# A nanobody against a putative pterin-4-alpha-carbinolamine dehydratase

Target sequence: MAYMLLDAEAVAREVAKLDGWGLGADGVSISKSFKFASFVEAFGFMAEVALVAEKLDHHPDWSNSYSRVDVTLTTHAKKQLTDRDFRLASAMDEAAARRS

Starting nanobody: QVQLVESGGGLVQAGGSLRLSCAASGRTDILLRIGWFRQAPGKERESVAAINWLLDSTHYADSVKGRFTISRDNSKNTVYLQMNSLKPEDTAVYYCAAGFSGRWSDPSSYAYWGQGTQVTVSS

This is the structural model for those sequences.
């Protein structure tokens, strides 16, 4: 599906709508670290997000260490941020909120 | 790039029901959520309900929980707000809004807005 490309001003605006996400130094990625009460909660979060990522055909660069999940989002095909990055970020925030 | 058209507003007696519709067109493939907001005269706009298309989740303001139901028609890019047990306090202009990021209850999370439909609940 076609992407909605975001210029720097739109990116800044979209990042401001999110809580705890930061714009990468490269200007083309956003990152957030999620902390959960347990490994099981962290893994469950990742499993739920994996289903969303498949629906969106957009997958995070992420890692898990015990109860922490570190996430970086970018649209590799465009070498920039797109609507898919912000849609996935927002879905991740909702999934995490259900586990707090 | 996304157009929203509300319909279904009107005048109804307290205790009655109305069903609002929001038809989305254009680049609907970029959307994360569609929500309903309302604004009564002299009051701030407040969130009412939202439906997230990726998580299949719904959210409701406490003041409408149990009385209002948000749903979507997968085949038509149309979202409905079924409003039951209406009260005079529900009187407002209801707006459909759409966005691709942010929180469901934050108006700034929604980039696209309809023109609004009036709902008036008389006692």
């Amino acid at each position: 599906m076609a992407y909605m490309l975001l210029d720097a001003e739109a990116v800044a605006r979209e990042v401001a709508k999110l809580d705890g996400w930061g714009l990468g130094a490269d200007g083309v990625s956003i990152s957030k670290s999620f902390k959960f009460a347990s490994f099981v909660e962290a893994f469950g979060f990742m499993a739920e997000v994996a289903l969303v990522a498949e629906k969106l055909d957009h997958h995070p660069d992420w890692s898990n260490s015990y109860s922490r999940v570190d996430v970086t989002l970018t649209t590799h095909a465009k070498k920039q941020l797109t609507d898919r990055d912000f849609r996935l970020a927002s879905a991740m925030d909702e999934a995490a909120a259900r586990r707090s | 790039q996304v157009q929203l058209v509300e319909s279904g507003g009107g005048l109804v007696q307290a205790g009655g029901s109305l069903r609002l519709s929001c038809a989305a067109s254009g680049r609907t493939d970029i959307l994360l959520r569609i929500g309903w907001f309302r604004q009564a005269p002299g009051k701030e706009r407040e969130s009412v309900a939202a439906i997230n298309w990726l998580l299949d989740s719904t959210h409701y303001a406490d003041s409408v929980k149990g009385r209002f139901t948000i749903s979507r028609d997968n085949s038509k890019n149309t979202v409905y707000l079924q409003m039951n047990s209406l009260k005079p306090e529900d009187t407002a202009v209801y707006y459909c809004a759409a966005g691709f990021s942010g929180r469901w209850s934050d108006p700034s999370s929604y980039a696209y807005w309809g023109q609004g439909t009036q709902v008036t609940v008389s006692s």

The site is mainly helical. It includes target residues E14 and K17, a stretch from V52 to L56, and a face running from D83 through F86, R87, S90 and A91 to E94. Loop residues near the target's N-terminus, among them A2, M4 and L6, add to it. Numbering is sequential along each chain and follows no antibody scheme.

All structures and outcomes here come from computer prediction, with no experiment behind them. Each mutant carries one replacement and is compared with the parent sequence, the best design up to that point.

## CDR1 and CDR3 from the N-terminus to the helical face

The nanobody replacement L32Y is computed to be unfavorable. L32 only grazes target R87 and S90, so there is little contact to lose. The mutant cannot be placed confidently on the target, and the reason for the setback is unclear.

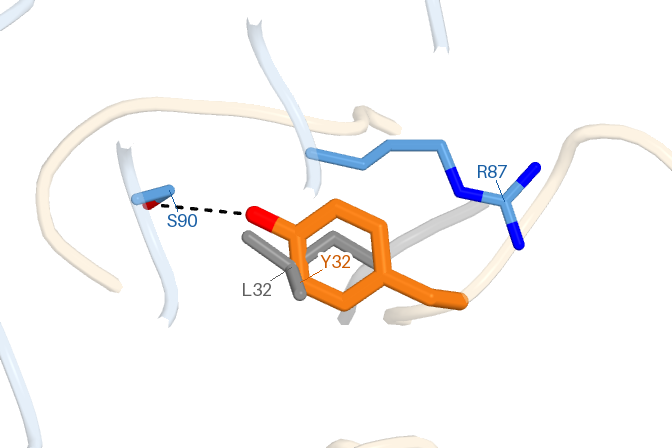
L32Y beside target R87 and S90, with the old side chain in gray, the new one in orange and target residues in blue. Only one of the repeated predictions is pictured each time, with dashes for its possible hydrogen bonds; a bond that most other predictions lack is treated as absent in the text.

F100R, in CDR3, is computed to be strongly unfavorable. The phenylalanine lies against target M4, E14, D83, F86 and R87, and no reliable arrangement emerges for the arginine. Despite the acidic residues, this patch probably suits a nonpolar ring better than a flexible cation.

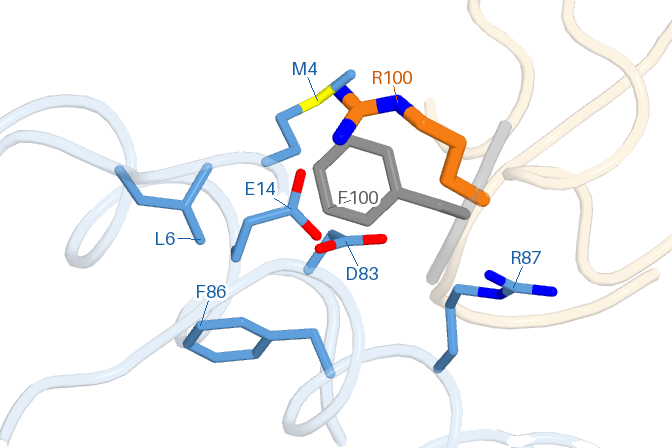
F100R with target M4, L6, E14, D83, F86 and R87.

For R27E, the computed effect is also very unfavorable. The nanobody's R27 hydrogen-bonds to the backbone of target A2. The mutant's position is uncertain, but a glutamate side chain could not stand in as a donor to a backbone carbonyl.

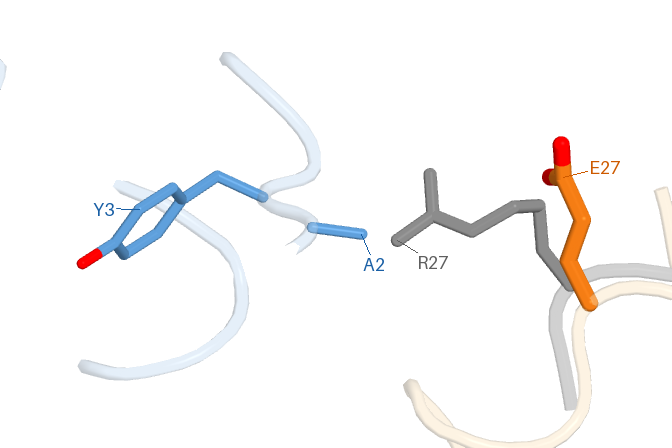
R27E near target A2 and Y3.

Replacement S101Y is computed to be highly unfavorable. The small serine hydrogen-bonds to target E14 and rests against F86. Tyrosine keeps a hydroxyl but may be too large for the space, although the prediction is too uncertain to show this.

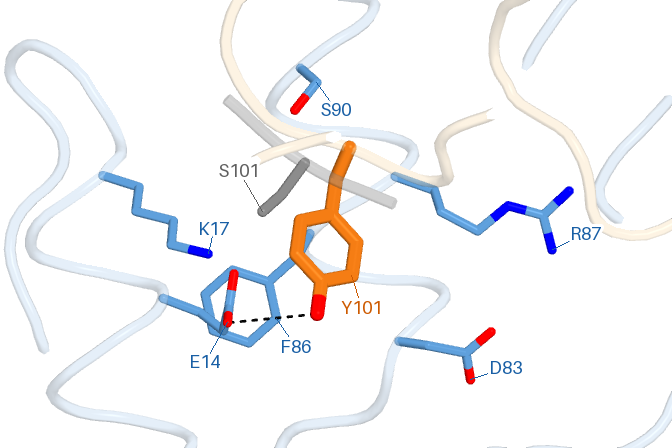
S101Y among target E14, K17, D83, F86, R87 and S90.

With F100H, the calculation gives an unfavorable result, though a milder one than for arginine. The mutant has no dependable placement. Histidine is smaller and more polar than phenylalanine, and presumably covers target M4 and F86 less well.

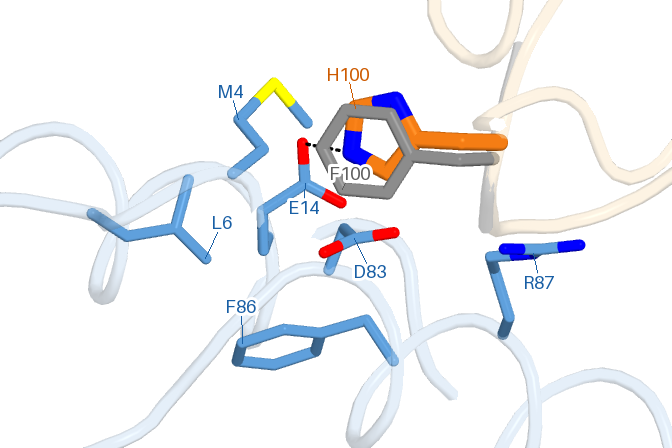
F100H with target M4, L6, E14, D83, F86 and R87.

## CDR2 beside target V52 and L56

L54F is computed to be strongly unfavorable. The nanobody's L54 nestles against target V52, L56 and R87, while its backbone hydrogen-bonds to target K55. The mutant's contacts cannot be trusted, but a rigid ring may fit poorly where a branched side chain sits.

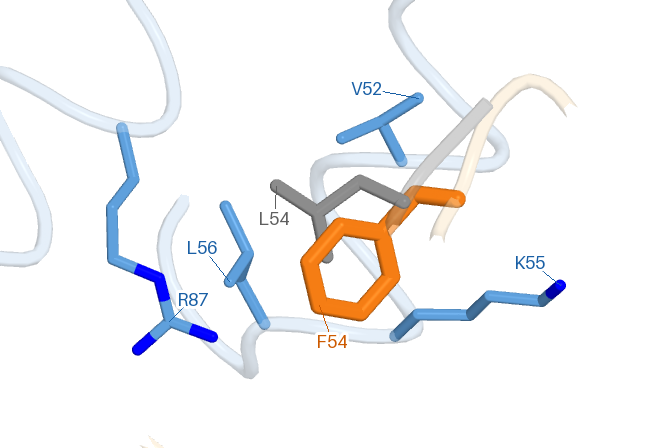
L54F near target V52, K55, L56 and R87.

At the same position, L54E proves very unfavorable in the computation, again without a well-defined complex. Target K55 and R87 might seem to invite an acid, but the carboxylate would also face nonpolar V52 and L56. Together, these mutants suggest that both shape and hydrophobicity matter here.

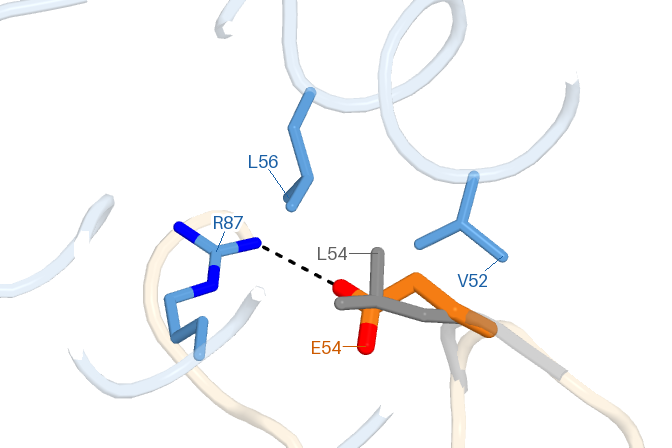
L54E near target V52, L56 and R87.

## CDR1 at target E94

R33Y is computed to be favorable, and this mutant becomes the parent sequence. The arginine's salt bridge with target E94 gives way to a hydrogen bond from tyrosine. That exchange does not itself explain the gain, though a stiffer, neutral side chain may be easier to hold at the interface.

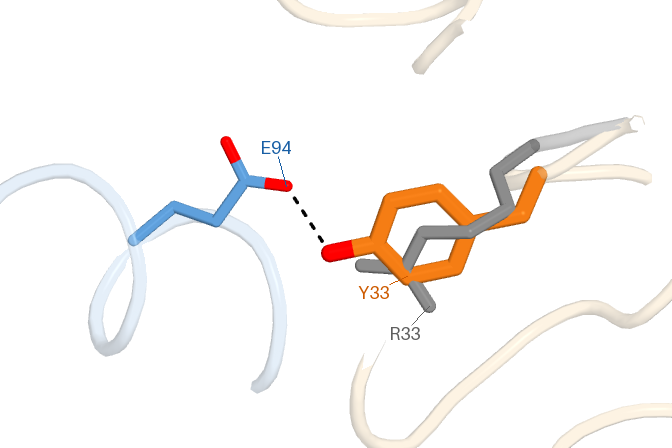
R33Y beside target E94.

The replacement Y33T is computed to be unfavorable, so Y33 stays. Threonine also has a hydroxyl, but it makes no lasting contact with the target. It is probably too short to reach target E94.

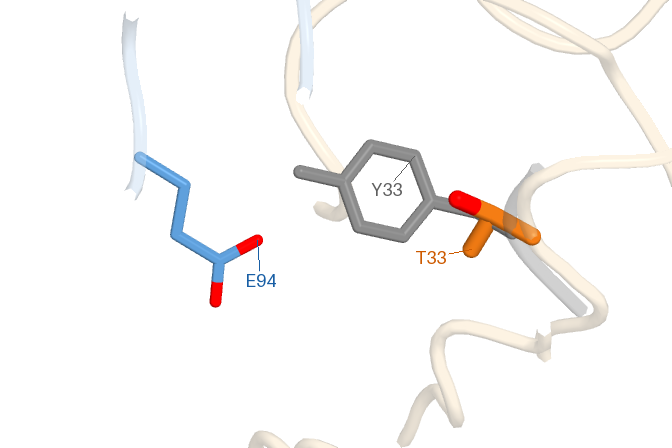
Y33T beside target E94.

L32Y, now made next to Y33, is computed to be strongly favorable and enters the parent sequence. Where leucine skims target R87 and S90, tyrosine lies along R87, S90, A91 and E94, hydrogen-bonding to E94 and to the backbone of A91. Elsewhere, nanobody Q1, L54 and F100 gain contact with target M4, K55 and L6, respectively. Nanobody N52 loses its bond to E94, L54 leaves target V52, and L55 leaves target A91.

The same replacement is unfavorable beside R33, so its value depends on its neighbor. Perhaps arginine competes for target E94 or holds the loop differently.

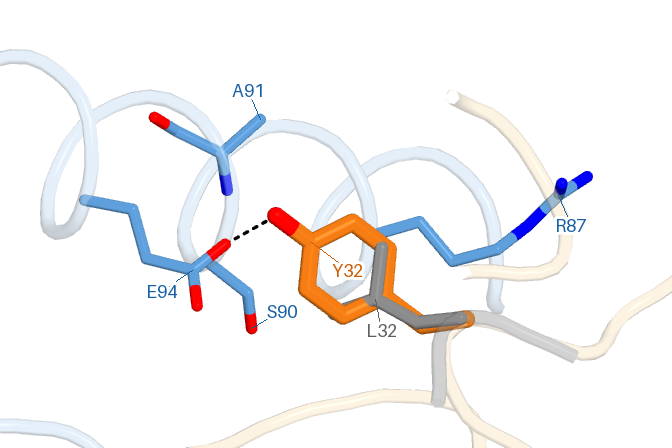
L32Y with target R87, S90, A91 and E94.

## CDR1 and CDR3 on and off the contact surface

For G99L the computed outcome is favorable, and the parent sequence now carries Y32, Y33 and L99. Neither glycine nor leucine touches the target steadily. Nearby, nanobody S101 moves its hydrogen bond from the side chain of target E14 to its backbone and packs against that residue, while L54 loses its backbone bond to target K55. The benefit is probably indirect, with leucine restricting the shape of CDR3.

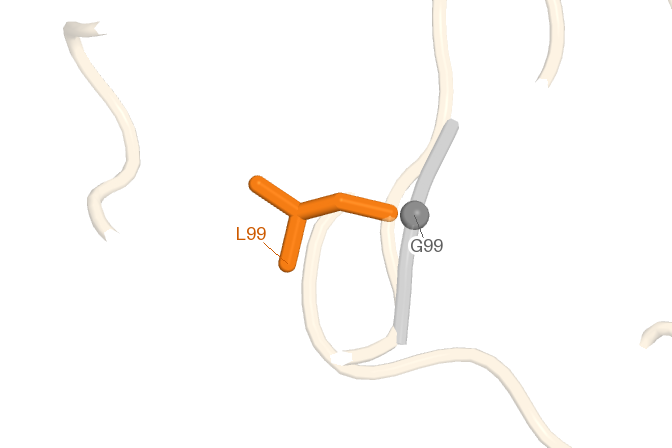
G99L, with no target residue close enough to be drawn.

L31K is computed to be highly unfavorable. The nanobody's L31 only brushes target R87, and the mutant yields no trustworthy complex, so the contacts do not account for the loss. Leucine may support the fold of CDR1, or lysine may be repelled by R87.

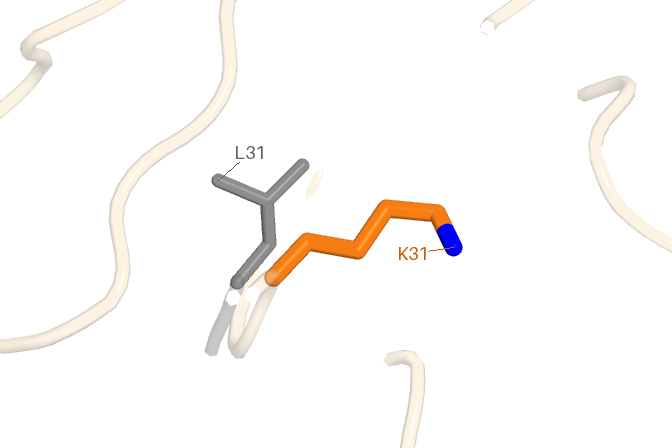
L31K, with no target residue close enough to be drawn.

The computed effect of F100Q is unfavorable. Glutamine hydrogen-bonds to target E14 and still touches D83, but gives up the ring's contacts with M4, L6, F86 and R87. Nanobody S101 shifts back to the E14 side chain and gains a backbone bond to target K17. As arginine and histidine also suggest, polar groups seem unable to make up for broad nonpolar packing here.

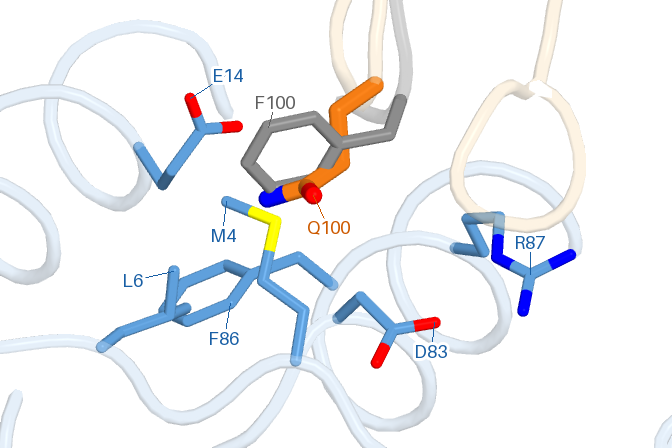
F100Q with target M4, L6, E14, D83, F86 and R87.

R27W is likewise computed to be unfavorable. Tryptophan spreads over target A2, Y3 and M4, but lacks arginine's hydrogen bond to the A2 backbone. Nanobody S101 also loses its hold on target E14. Taken with R27E, this suggests that a well-placed donor is worth more here than added surface.

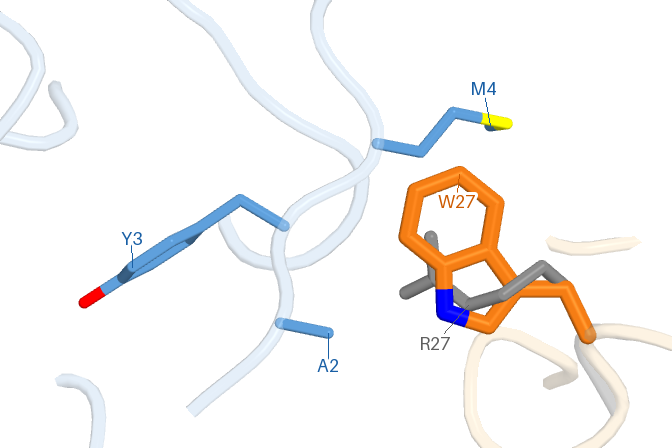
R27W against target A2, Y3 and M4.

## Position 32 along the helix

The reversion Y32L is computed to be strongly unfavorable. Leucine again only skims target R87 and S90, and the packing and hydrogen bonds at A91 and E94 disappear. Nanobody F100 loses target L6, and new bonds from L54 and S101 do not compensate. This supports a direct role for Y32 when Y33 is present.

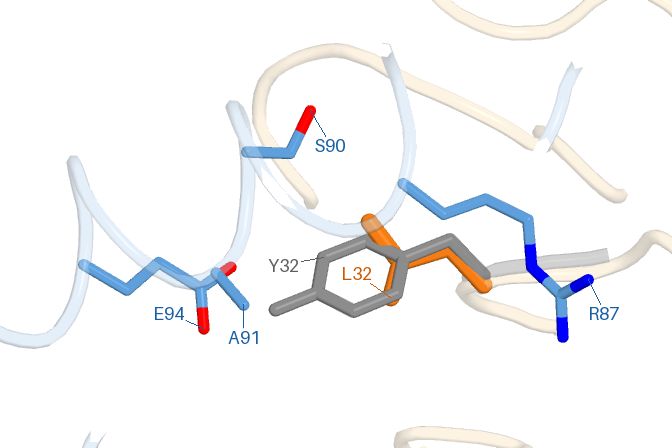
Y32L with target R87, S90, A91 and E94.

Y32H, too, comes out very unfavorable in the calculation. Histidine keeps a hydrogen bond to target E94 and lies against S90 and A91, but loses the R87 contact and the bond to the A91 backbone. Nanobody S101 returns to the side chain of target E14. A polar ring alone appears insufficient, and tyrosine's length probably matters.

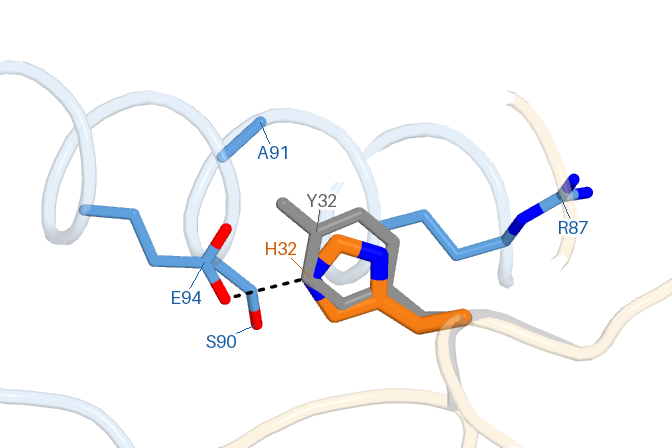
Y32H with target R87, S90, A91 and E94.

## The patch around target D83

In the current parent sequence, S101Y is again computed to be highly unfavorable. Tyrosine trades serine's bond to the backbone of target E14 for one to its side chain, and extends the packing to D83 and R87. Nanobody R103 gains a salt bridge to target D19, and L54 regains its bond to target K55. However, nanobody D29 loses its backbone bond to R87, I30 leaves D83, and L54 leaves target L56. The large ring seems to crowd its neighbors out of place.

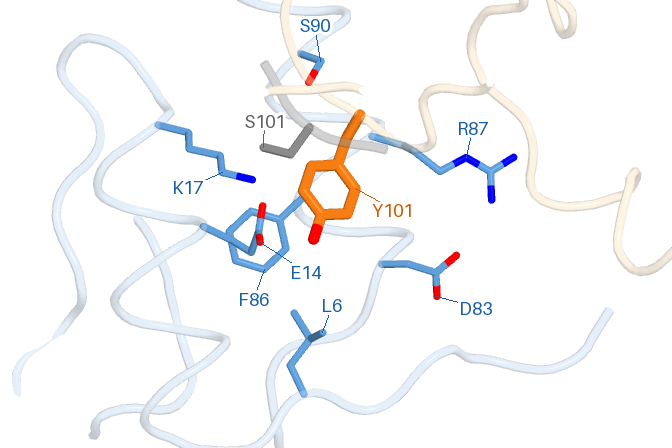
S101Y among target L6, E14, K17, D83, F86, R87 and S90.

I30E is computed to be unfavorable by a wide margin. Like isoleucine, glutamate touches target M4 and D83 and keeps a backbone bond to R87. Nanobody R27 shifts from the backbone of target A2 to that of Y3, F100 loses target R87, and L31 gains a backbone bond to it. S101 again moves to the side chain of target E14. The likely cost is a negative charge placed beside acidic D83 and nonpolar M4.

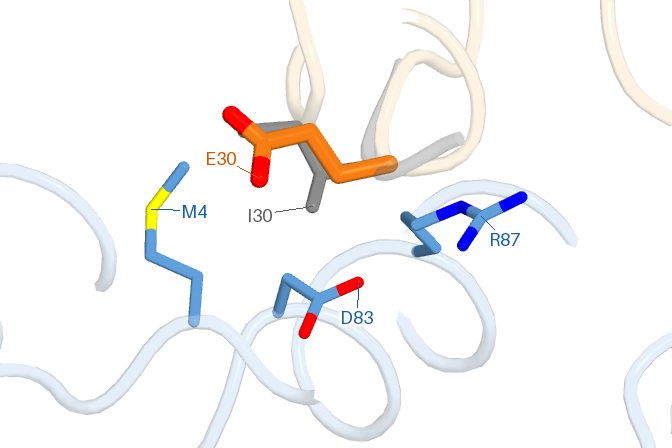
I30E near target M4, D83 and R87.

## The interface as a whole

The best design combines L32Y, R33Y and G99L. It is computed to be far more favorable than the starting nanobody, and its interface is predicted with confidence.

Final nanobody: QVQLVESGGGLVQAGGSLRLSCAASGRTDILYYIGWFRQAPGKERESVAAINWLLDSTHYADSVKGRFTISRDNSKNTVYLQMNSLKPEDTAVYYCAALFSGRWSDPSSYAYWGQGTQVTVSS

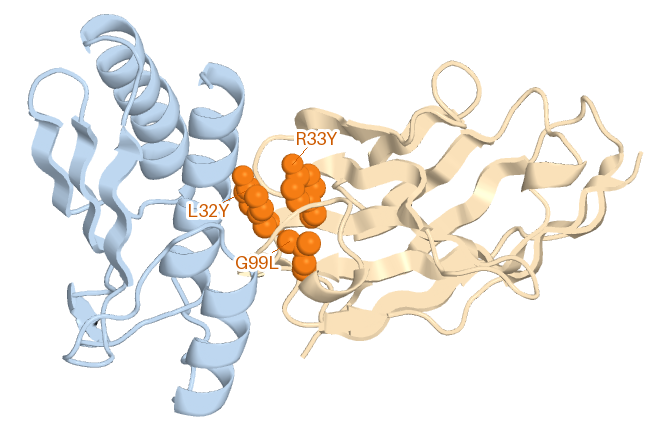
The final complex, with the target in pale blue, the nanobody in pale orange and the side chains that differ from the start as orange spheres.

The predictions favor a binder that covers this site with aromatic and aliphatic side chains and a few well-placed hydrogen bonds. Nanobody Y32 lines the target helix from R87 to E94, provided Y33 sits beside it, also bonded to E94. F100 spans the patch that includes target M4, L6 and F86. Around these, the predictions prefer nonpolar I30 by target M4 and D83, L54 by target L56, a small serine at 101 by target E14, and arginine at 27 for the backbone of target A2. Leucines at 31 and 99 are favored despite little or no contact.

They disfavor the charged side chains tried at nanobody positions 30, 31, 54 and 100, polar substitutes for F100, shorter residues at 32 and 33, an acid at 27, and large rings at 27, 54 and 101. Added contacts seem to help only when the neighboring residues can accommodate them.